The surface this binder must grip sets two kinds of chemistry side by side. Leu107, Ala121, Leu125, Phe140 and Phe142 of the target offer greasy contact, while Asp108, Asp123, Asp124 and Glu132 place negative charge around them, and Lys120, Lys128 and Arg131 add positive charge. A binder has to bury oily side chains without leaving its charged ones, or the target's, poorly matched. The target is a GGDEF domain-containing protein from Alteromonas; such domains are best known for making the bacterial messenger cyclic di-GMP.

Target sequence: MKKALKSDSTSCVALLDVDNFKKINDRYGHLVGDEVLTTLTRTIQKRIRKSDKLCRYGGEEFLIYFSDTDQQSAKRILDELNASLPRRKLWSGTDQKFSVSFSSGLLDVNGETNLDTIIKACDDLLYKAKREGRARVAAFSF

The binder is a nanobody, numbered here sequentially along the chain shown.

Starting binder sequence: QVQLVESGGGLVQAGGSLRLSCAASGSISSFIITGWYRQAPGKQRELVAAIFRASLTKYADSVKGRFTLSRDNAKNTVYLQMNSLKPEDTAVYYCNVFGSREYWGQGTQVTVSS

Predicted complex (target, then binder):
């Protein structure tokens, strides 16, 4: 049984993108799109620890730093987050229900200090997740 | 259509080296992720090494320090340099590319004798 040592810590980075966000804006308007983003932000913040970091990376993209968390555990958290998003919700200012999901690329940080390189690799994985059907995490399992 | 041509496999004694090559028919700059997998008899196929567009590389723990993945964009080729080979490295090695879709090579046999 090995306890985490200072030199033995692991961390992960995930890049998330709201599935079909342009369609949501086009069909329901930008106010609904903003509510979707706010809901996702709140949902993520409730699930991650204080030591973790969340930032809005773009219009519908989010970057999460999972401190001291291995890739398998981070993937589980992301899958839980996706499952916890509203299904068939009546969004404010609409008369229609719809569901929200996100896709993500997840990568361990192990030894890499260049954040731009990590984010670009996460973007490559995010693209894979979208091409493989969305609403999922793309990560490498060794 | 992307076609992958693998080469460099063969028989080698333990402690030896081999270099696998994967030449692609399409522009390698359009490849999002390129990697090598291997499958030993009776085992599941496993990821050995991968390289991303930003040249970040990741390796399985079992090969770290012994295998080196590199990419030559001018030659549309990805290489796996395998040093200090062990009998446990015996497997069919497959080139894998993810671009607009996923592509696999035919596989090349690597056999490491004791």
């Amino acid at each position: 049984m090995k306890k985490a040592l200072k030199s033995d810590s692991t961390s992960c980075v995930a890049l998330l993108d709201v599935d079909n966000f342009k369609k949501i804006n086009d069909r329901y308007g930008h106010l609904v799109g903003d509510e979707v983003l706010t809901t996702l932000t709140r949902t993520i913040q409730k699930r991650i620890r204080k030591s973790d970091k969340l930032c809005r990376y773009g219009g519908e993209e989010f970057l999460i730093y999972f401190s001291d968390t291995d890739q398998q555990s981070a993937k589980r958290i992301l899958d839980e987050l996706n499952a916890s998003l509203p299904r068939r919700k009546l969004w404010s200012g609409t008369d229609q229900k719809f569901s929200v999901s996100f896709s993500s690329g997840l990568l361990d940080v192990n030894g890499e200090t260049n954040l731009d390189t990590i984010i670009k690799a996460c973007d490559d994985l995010l693209y894979k997740a979208k091409r493989e059907g969305r609403a999922r995490v793309a990560a490498f399992s060794f | 259509q992307v076609q992958l041509v693998e080469s460099g496999g063969g028989l080698v004694q333990a402690g030896g080296s081999l270099r696998l090559s994967c030449a692609a028919s399409g522009s390698i700059s359009s490849f999002i992720i390129t990697g090598w997998y291997r499958q030993a008899p009776g085992k599941q196929r496993e990821l050995v090494a991968a390289i991303f567009r930003a040249s970040l590389t990741k390796y399985a723990d079992s090969v770290k320090g012994r295998f080196t993945l590199s990419r030559d964009n001018a030659k549309n080729t990805v290489y796996l340099q395998m040093n200090s080979l062990k009998p446990e490295d015996t497997a069919v090695y497959y080139c894998n590319v993810f671009g607009s879709r996923e592509y696999w090579g035919q596989g090349t046999q690597v056999t490491v004798s004791s």

Structures and shifts in binding alike are computed by a prediction model; nothing here is measured at the bench. Each trial alters the best design so far, called the parent.

In the starting model, the binder's Phe52, in the second loop (CDR2), sits among Leu107, Ala121, Asp124, Leu125 and Phe140 of the target. Nearby, Lys58 reaches Asp108, Arg53 pairs with Asp124, and Phe98, in the third loop (CDR3), lies against Tyr127, Lys128 and Arg131.

The first trial puts arginine in place of Tyr59, at the end of CDR2. Judged against the parent, the variant's predicted hold on the target is neither firmer nor looser, and the parent stays. Tyr59 only grazes the target's Phe142, and so does Arg59. With so little contact to lose or gain, a neutral result is unsurprising.

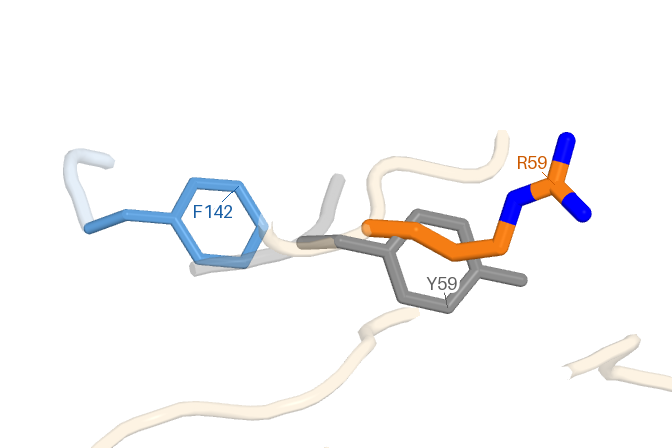
Arginine in place of Tyr59 (orange, with the old side chain in gray), beside the target's Phe142 in blue. In every panel, a dashed line is a polar contact in that particular model; the discussion ignores those that don't recur across predictions.

The next trial puts arginine in place of Lys58, also in CDR2. Introduced into the binder, it gives a predicted affinity that is improved, and Arg58 is carried forward. Lys58 already forms a salt bridge with the target's Asp108, hydrogen-bonds to that residue's backbone, and packs on Leu107 and Phe142. Arg58 keeps all of this and adds packing on Asn110 and a hydrogen bond to the backbone of Val109. The likely reason is that arginine's larger, still positive head group can satisfy more partners at once.

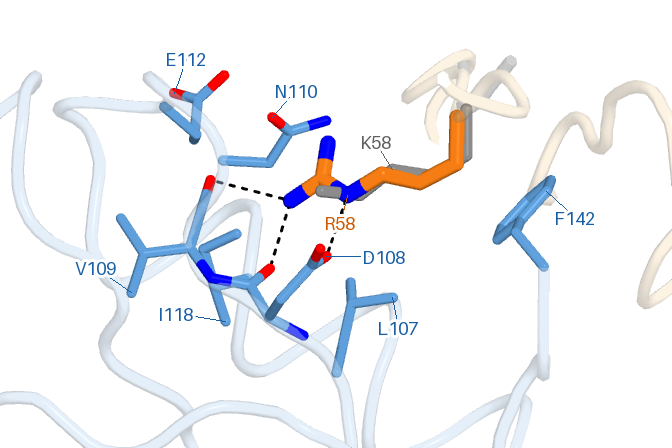
Arginine in place of Lys58, with Leu107, Asp108, Val109, Asn110, Glu112, Ile118 and Phe142 of the target.

Three substitutions now come together: tyrosine in place of Phe52, glutamine in place of Tyr59 and isoleucine in place of Ser100. Swap them in and the binder ends up a much weaker binder by prediction, so the parent stays. Tyr52 loses the packing on Leu107 and Asp124 that Phe52 had. Gln59 still only grazes Phe142, and residue 100 keeps its backbone hydrogen bond to Arg131. Tyrosine's polar hydroxyl may suit the greasy pocket poorly, but the trial cannot separate the three changes.

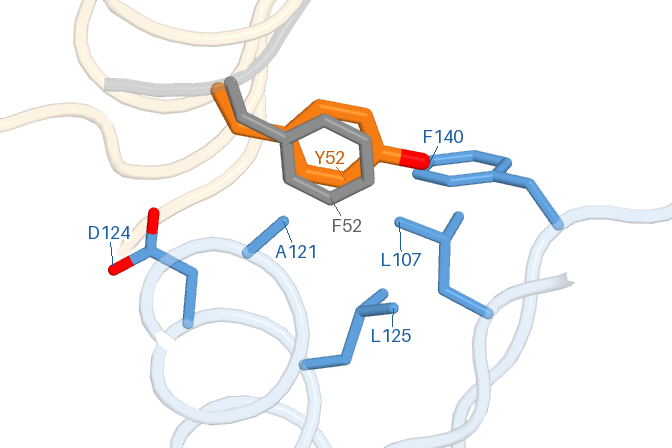
Tyrosine in place of Phe52, with Leu107, Ala121, Asp124, Leu125 and Phe140 of the target.

Another trio follows: histidine in place of Ile32, in the first loop (CDR1), leucine in place of Phe52, and tryptophan in place of Arg58. Together they severely compromise predicted affinity for the target, and the parent is kept. The model no longer places the binder reliably, so there are no new contacts to read. Tryptophan does lack the positive charge that Arg58 offers Asp108, which may contribute, though the blame cannot be divided.

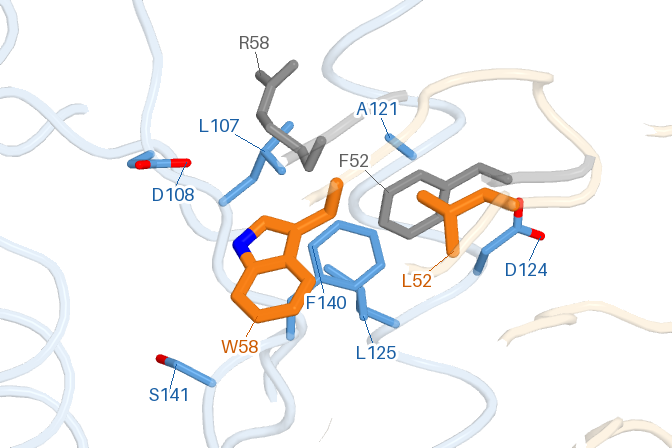
Leucine in place of Phe52 and tryptophan in place of Arg58, with Leu107, Asp108, Ala121, Asp124, Leu125, Phe140 and Ser141 of the target.

Threonine in place of Arg58 is tried alone. In silico, the variant's affinity falls far below the parent's, and Arg58 remains. Thr58 touches only Phe142; the salt bridge with Asp108, both hydrogen bonds to the target's backbone, and the packing on Leu107 and Asn110 all vanish. Threonine is probably too short, and it carries no charge to answer the aspartate.

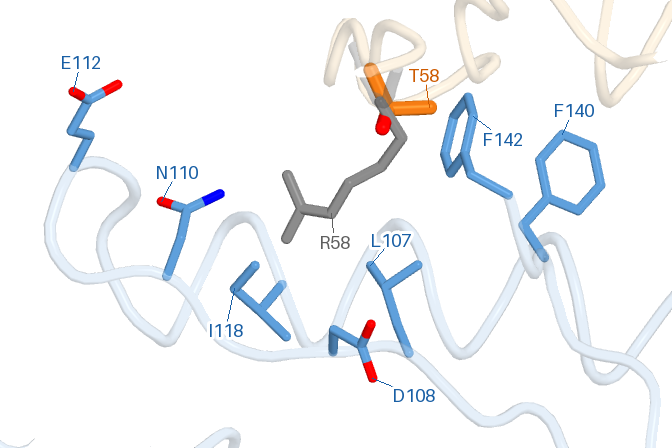
Threonine in place of Arg58, with Leu107, Asp108, Asn110, Glu112, Ile118, Phe140 and Phe142 of the target.

The following trial turns to CDR3, with tyrosine in place of Phe98. This substitution has no predicted effect on binding, and the parent stands. Phe98 packs on Tyr127, Lys128 and Arg131, whereas Tyr98 keeps only Lys128. Ile33 also loses its contacts, while Ala54 gains a backbone hydrogen bond to Asp124 and Arg58 gains packing on Phe140. These gains may offset the losses.

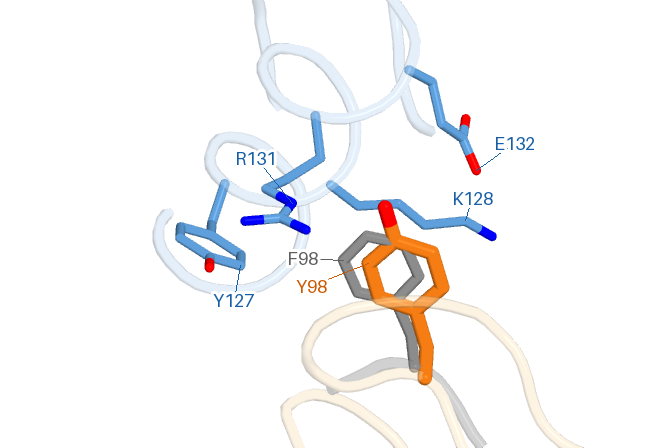
Tyrosine in place of Phe98, with Tyr127, Lys128, Arg131 and Glu132 of the target.

Tyrosine then takes the place of Arg53 in CDR2. Judged against the parent, the variant's expected hold is neither firmer nor looser, and Arg53 stays. Arg53 forms a salt bridge with the target's Asp124, packs on it, and hydrogen-bonds to it through its own backbone. Tyr53 keeps only the backbone bond. That this costs nothing overall suggests the salt bridge contributes little here.

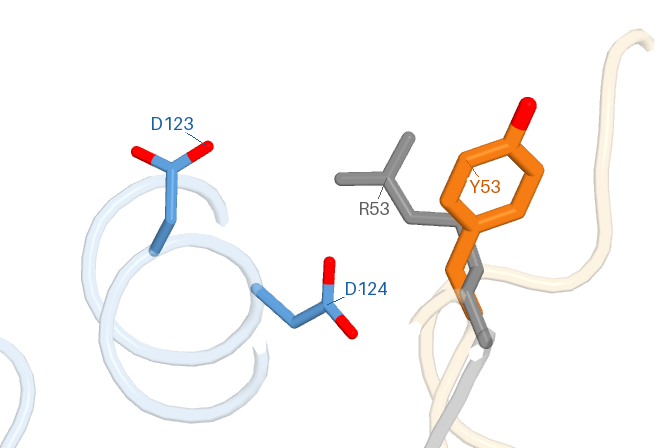
Tyrosine in place of Arg53, with Asp123 and Asp124 of the target.

Tyrosine is next tried in place of Arg58. Introduced into the binder, it gives a predicted affinity that is badly compromised, and the parent is retained. No reliable placement emerges, so the new contacts are unknown. What is certain is that tyrosine, though large, cannot form Arg58's salt bridge with Asp108, which may be why bulk alone does not rescue the position.

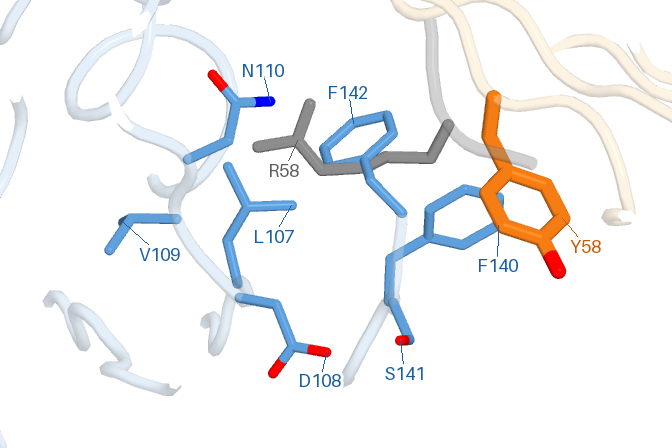
Tyrosine in place of Arg58, with Leu107, Asp108, Val109, Asn110, Phe140, Ser141 and Phe142 of the target.

Glutamine in place of Phe98 returns to CDR3. Swap it in and the binder is predicted to bind just like the parent, which is kept. Gln98 packs only on Lys128, giving up Tyr127 and Arg131. Since a polar, non-aromatic side chain does as well as phenylalanine or tyrosine, this edge of the interface seems undemanding.

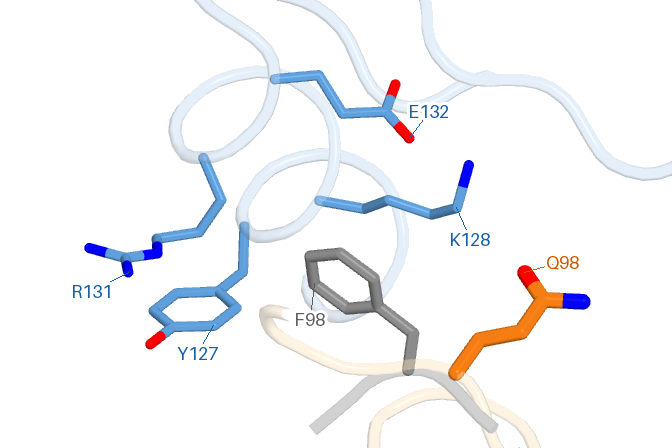
Glutamine in place of Phe98, with Tyr127, Lys128, Arg131 and Glu132 of the target.

Methionine in place of Arg58 is a long, greasy alternative. The substitution compromises predicted affinity for the target, though less drastically than threonine or tyrosine did, and Arg58 stays. Met58 still packs on Leu107 and Phe142 but loses the salt bridge with Asp108 and the hydrogen bonds to the backbone of Asp108 and Val109. Reach and oiliness appear to recover part of what arginine provides, but not its charge.

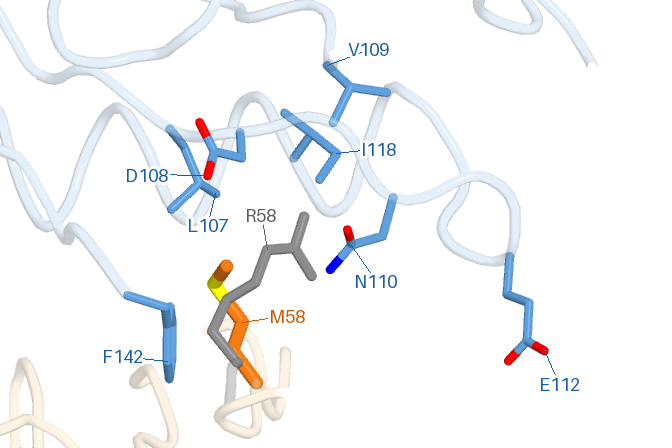
Methionine in place of Arg58, with Leu107, Asp108, Val109, Asn110, Glu112, Ile118 and Phe142 of the target.

Three substitutions arrive together: methionine in place of Arg53, proline in place of Arg58 and leucine in place of Gly99. In silico, the variant's affinity declines sharply relative to the parent, which is retained. The binder's placement is again unreliable. Proline is small and uncharged, so losing Arg58's contacts is a plausible contributor, but the other two changes cannot be cleared.

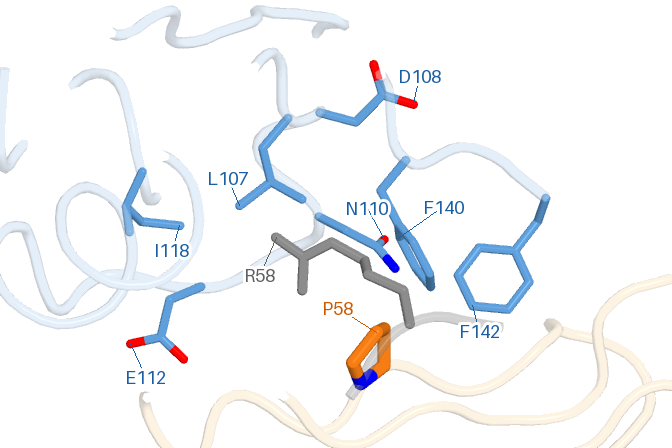
Proline in place of Arg58, with Leu107, Asp108, Asn110, Glu112, Ile118, Phe140 and Phe142 of the target.

Lysine in place of Phe31, in CDR1, is tried alone. It improves predicted binding, and Lys31 is carried forward. Neither Phe31 nor Lys31 shows a steady contact with the target in this comparison, so the contacts do not explain the gain. A positive charge near the target's acidic Asp123 and Asp124 may help, but that is only an inference.

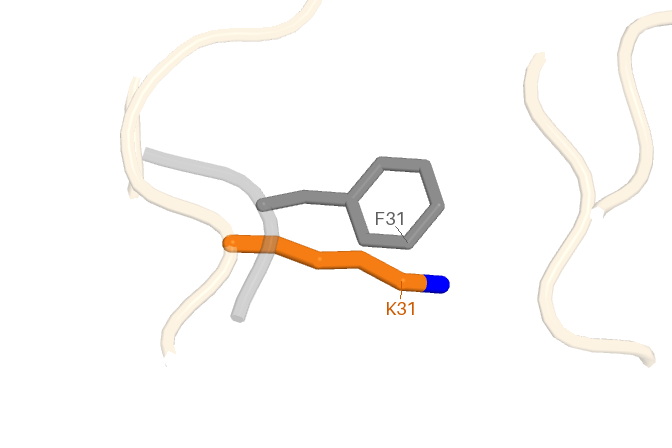
Lysine in place of Phe31, with no target residue close enough to be drawn.

Serine in place of Arg53, alanine in place of Gly99 and aspartate in place of Ser100 are introduced as a set. Judged against the parent, the variant's modelled hold is neither firmer nor looser, and the parent stays. Arg53 has salt bridges with Asp123 and Asp124; Ser53 gives these up but hydrogen-bonds to Asp124 through both side chain and backbone. Ala99 still only grazes Tyr127, and residue 100 keeps its backbone bond to Arg131. A small polar serine may be an adequate substitute for the charged arginine.

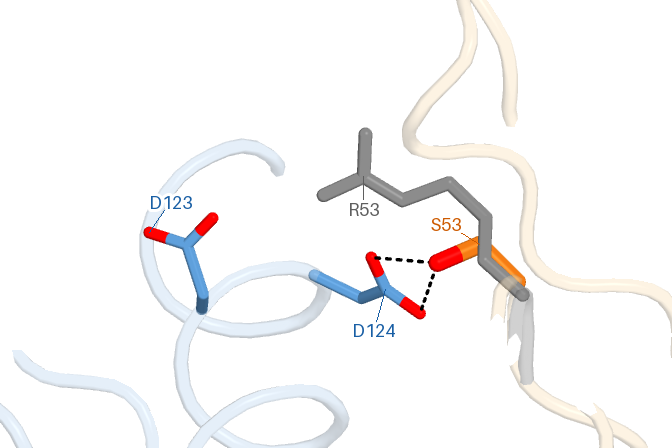
Serine in place of Arg53, with Asp123 and Asp124 of the target.

The next set is histidine in place of Ile32, serine in place of Arg53 and aspartate in place of Ser100. Introduced into the binder, it gives a predicted affinity that is improved, and all three are carried forward. Ile32 packs on Asp124 and Tyr127; His32 instead makes a backbone hydrogen bond to Asp124. Ser53 and Asp100 bond as in the previous trial, and Lys31 now packs on Asp123. As the serine and aspartate brought no gain alongside Ala99, histidine is a reasonable suspect, but Gly99 is also restored here, so the credit remains open.

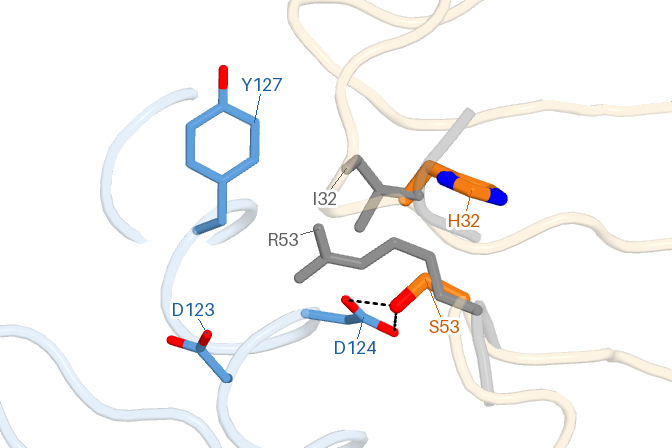
Serine in place of Arg53 and histidine in place of Ile32, with Asp123, Asp124 and Tyr127 of the target.

Phenylalanine in place of Ile33, tyrosine in place of Phe52 and tyrosine in place of Phe98 are combined. Swap them in and the binder is predicted to be far weaker, so the parent stays. Phe33 trades Asp124 and Leu125 for Phe140, Tyr52 keeps all of Phe52's packing, and Tyr98 retains only Lys128. Lys31 also loses its salt bridge with Asp123. The bulkier Phe33 may disturb the fit, but no single change can be held responsible.

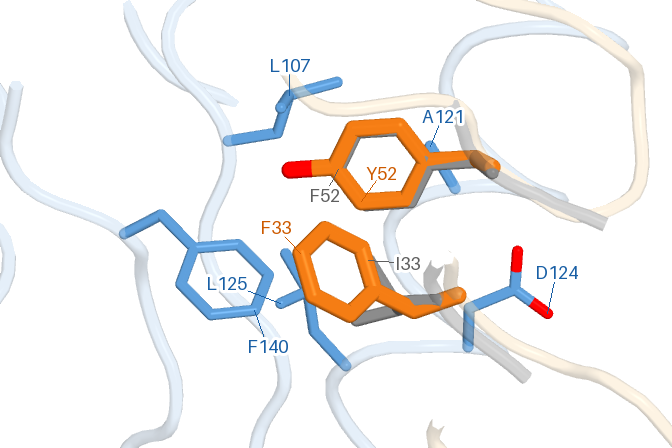
Tyrosine in place of Phe52 and phenylalanine in place of Ile33, with Leu107, Ala121, Asp124, Leu125 and Phe140 of the target.

Valine in place of Ser29, glutamine in place of Lys31 and tyrosine in place of Asp100 make up another set. Together they compromise predicted affinity for the target, and the parent is kept. Lys31 has a salt bridge with Asp123 and packs on Tyr127, whereas neutral Gln31 merely grazes Asp124. Tyr100 gains a hydrogen bond to Tyr127 and packing on Arg131, yet His32 loses its backbone bond to Asp124. The lost charge at position 31 is a plausible cost, though not an isolated one.

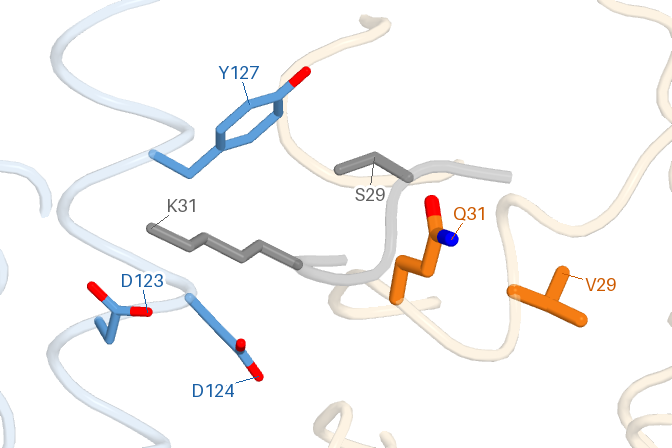
Glutamine in place of Lys31 and valine in place of Ser29, with Asp123, Asp124 and Tyr127 of the target.

Valine in place of Phe52, lysine in place of Leu56 and serine in place of Asp100 are tried together. In silico, the variant's affinity drops far below the parent's, and the parent stays. The model gives no dependable placement. Valine is much smaller than the phenylalanine that fills the space between Ala121, Leu125 and Phe140, which may matter, but lysine in place of greasy Leu56 could be equally costly.

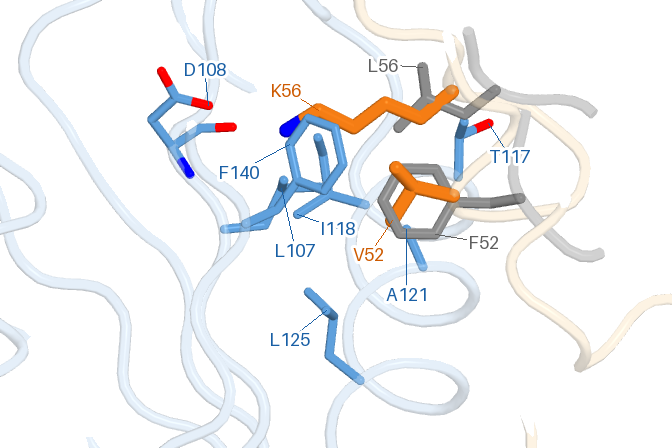
Lysine in place of Leu56 and valine in place of Phe52, laid onto the earlier design's pose, with Leu107, Asp108, Thr117, Ile118, Ala121, Leu125 and Phe140 of the target.

Tyrosine in place of Phe98 is tried again, now alone on the improved parent. It has no predicted effect on binding, and Phe98 stays. Tyr98 gives up packing on Arg131, keeps Lys128 and Glu132, and adds a hydrogen bond to Glu132. The new polar contact may simply balance the lost one.

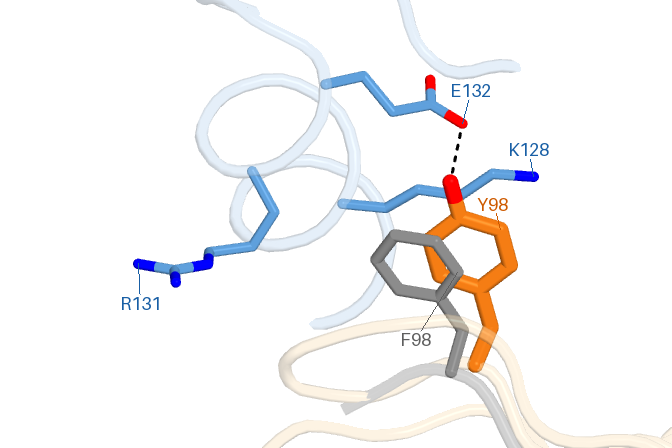
Tyrosine in place of Phe98, with Lys128, Arg131 and Glu132 of the target.

The best design overall is therefore the parent carrying Lys31, His32, Ser53, Arg58 and Asp100, predicted to bind far more strongly than the starting binder.

Final binder sequence: QVQLVESGGGLVQAGGSLRLSCAASGSISSKHITGWYRQAPGKQRELVAAIFSASLTRYADSVKGRFTLSRDNAKNTVYLQMNSLKPEDTAVYYCNVFGDREYWGQGTQVTVSS

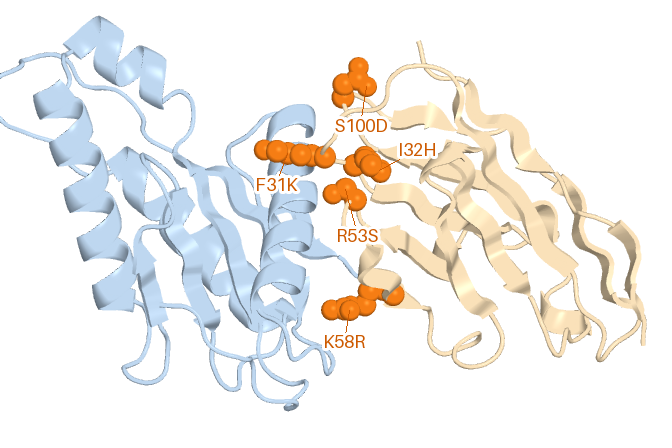
The whole final complex, with the target in pale blue, the binder in pale orange, and the side chains that differ from the start as orange spheres.

What the predictions favor most clearly is arginine at binder position 58: long, positive, and able to meet Asp108 while packing on Leu107 and Phe142. Lysine is a lesser version, methionine keeps only the greasy part, and threonine and tyrosine fare much worse. Position 52 appears to want phenylalanine against Ala121, Leu125 and Phe140; tyrosine, leucine and valine all appear in sharply weakened designs, though always in company. Position 31 favors lysine, near Asp123. Position 53 needs no charge, since serine and tyrosine both serve while the backbone bond to Asp124 persists. Position 98 accepts phenylalanine, tyrosine or glutamine, and position 59 accepts arginine, so neither looks like a place to seek large gains. Histidine at 32 and aspartate at 100 belong to the best design, but their separate worth is unproven. Above all, the predictions advise against removing the positive charge facing Asp108, and against disturbing the aromatic side chain at 52 without testing that change alone.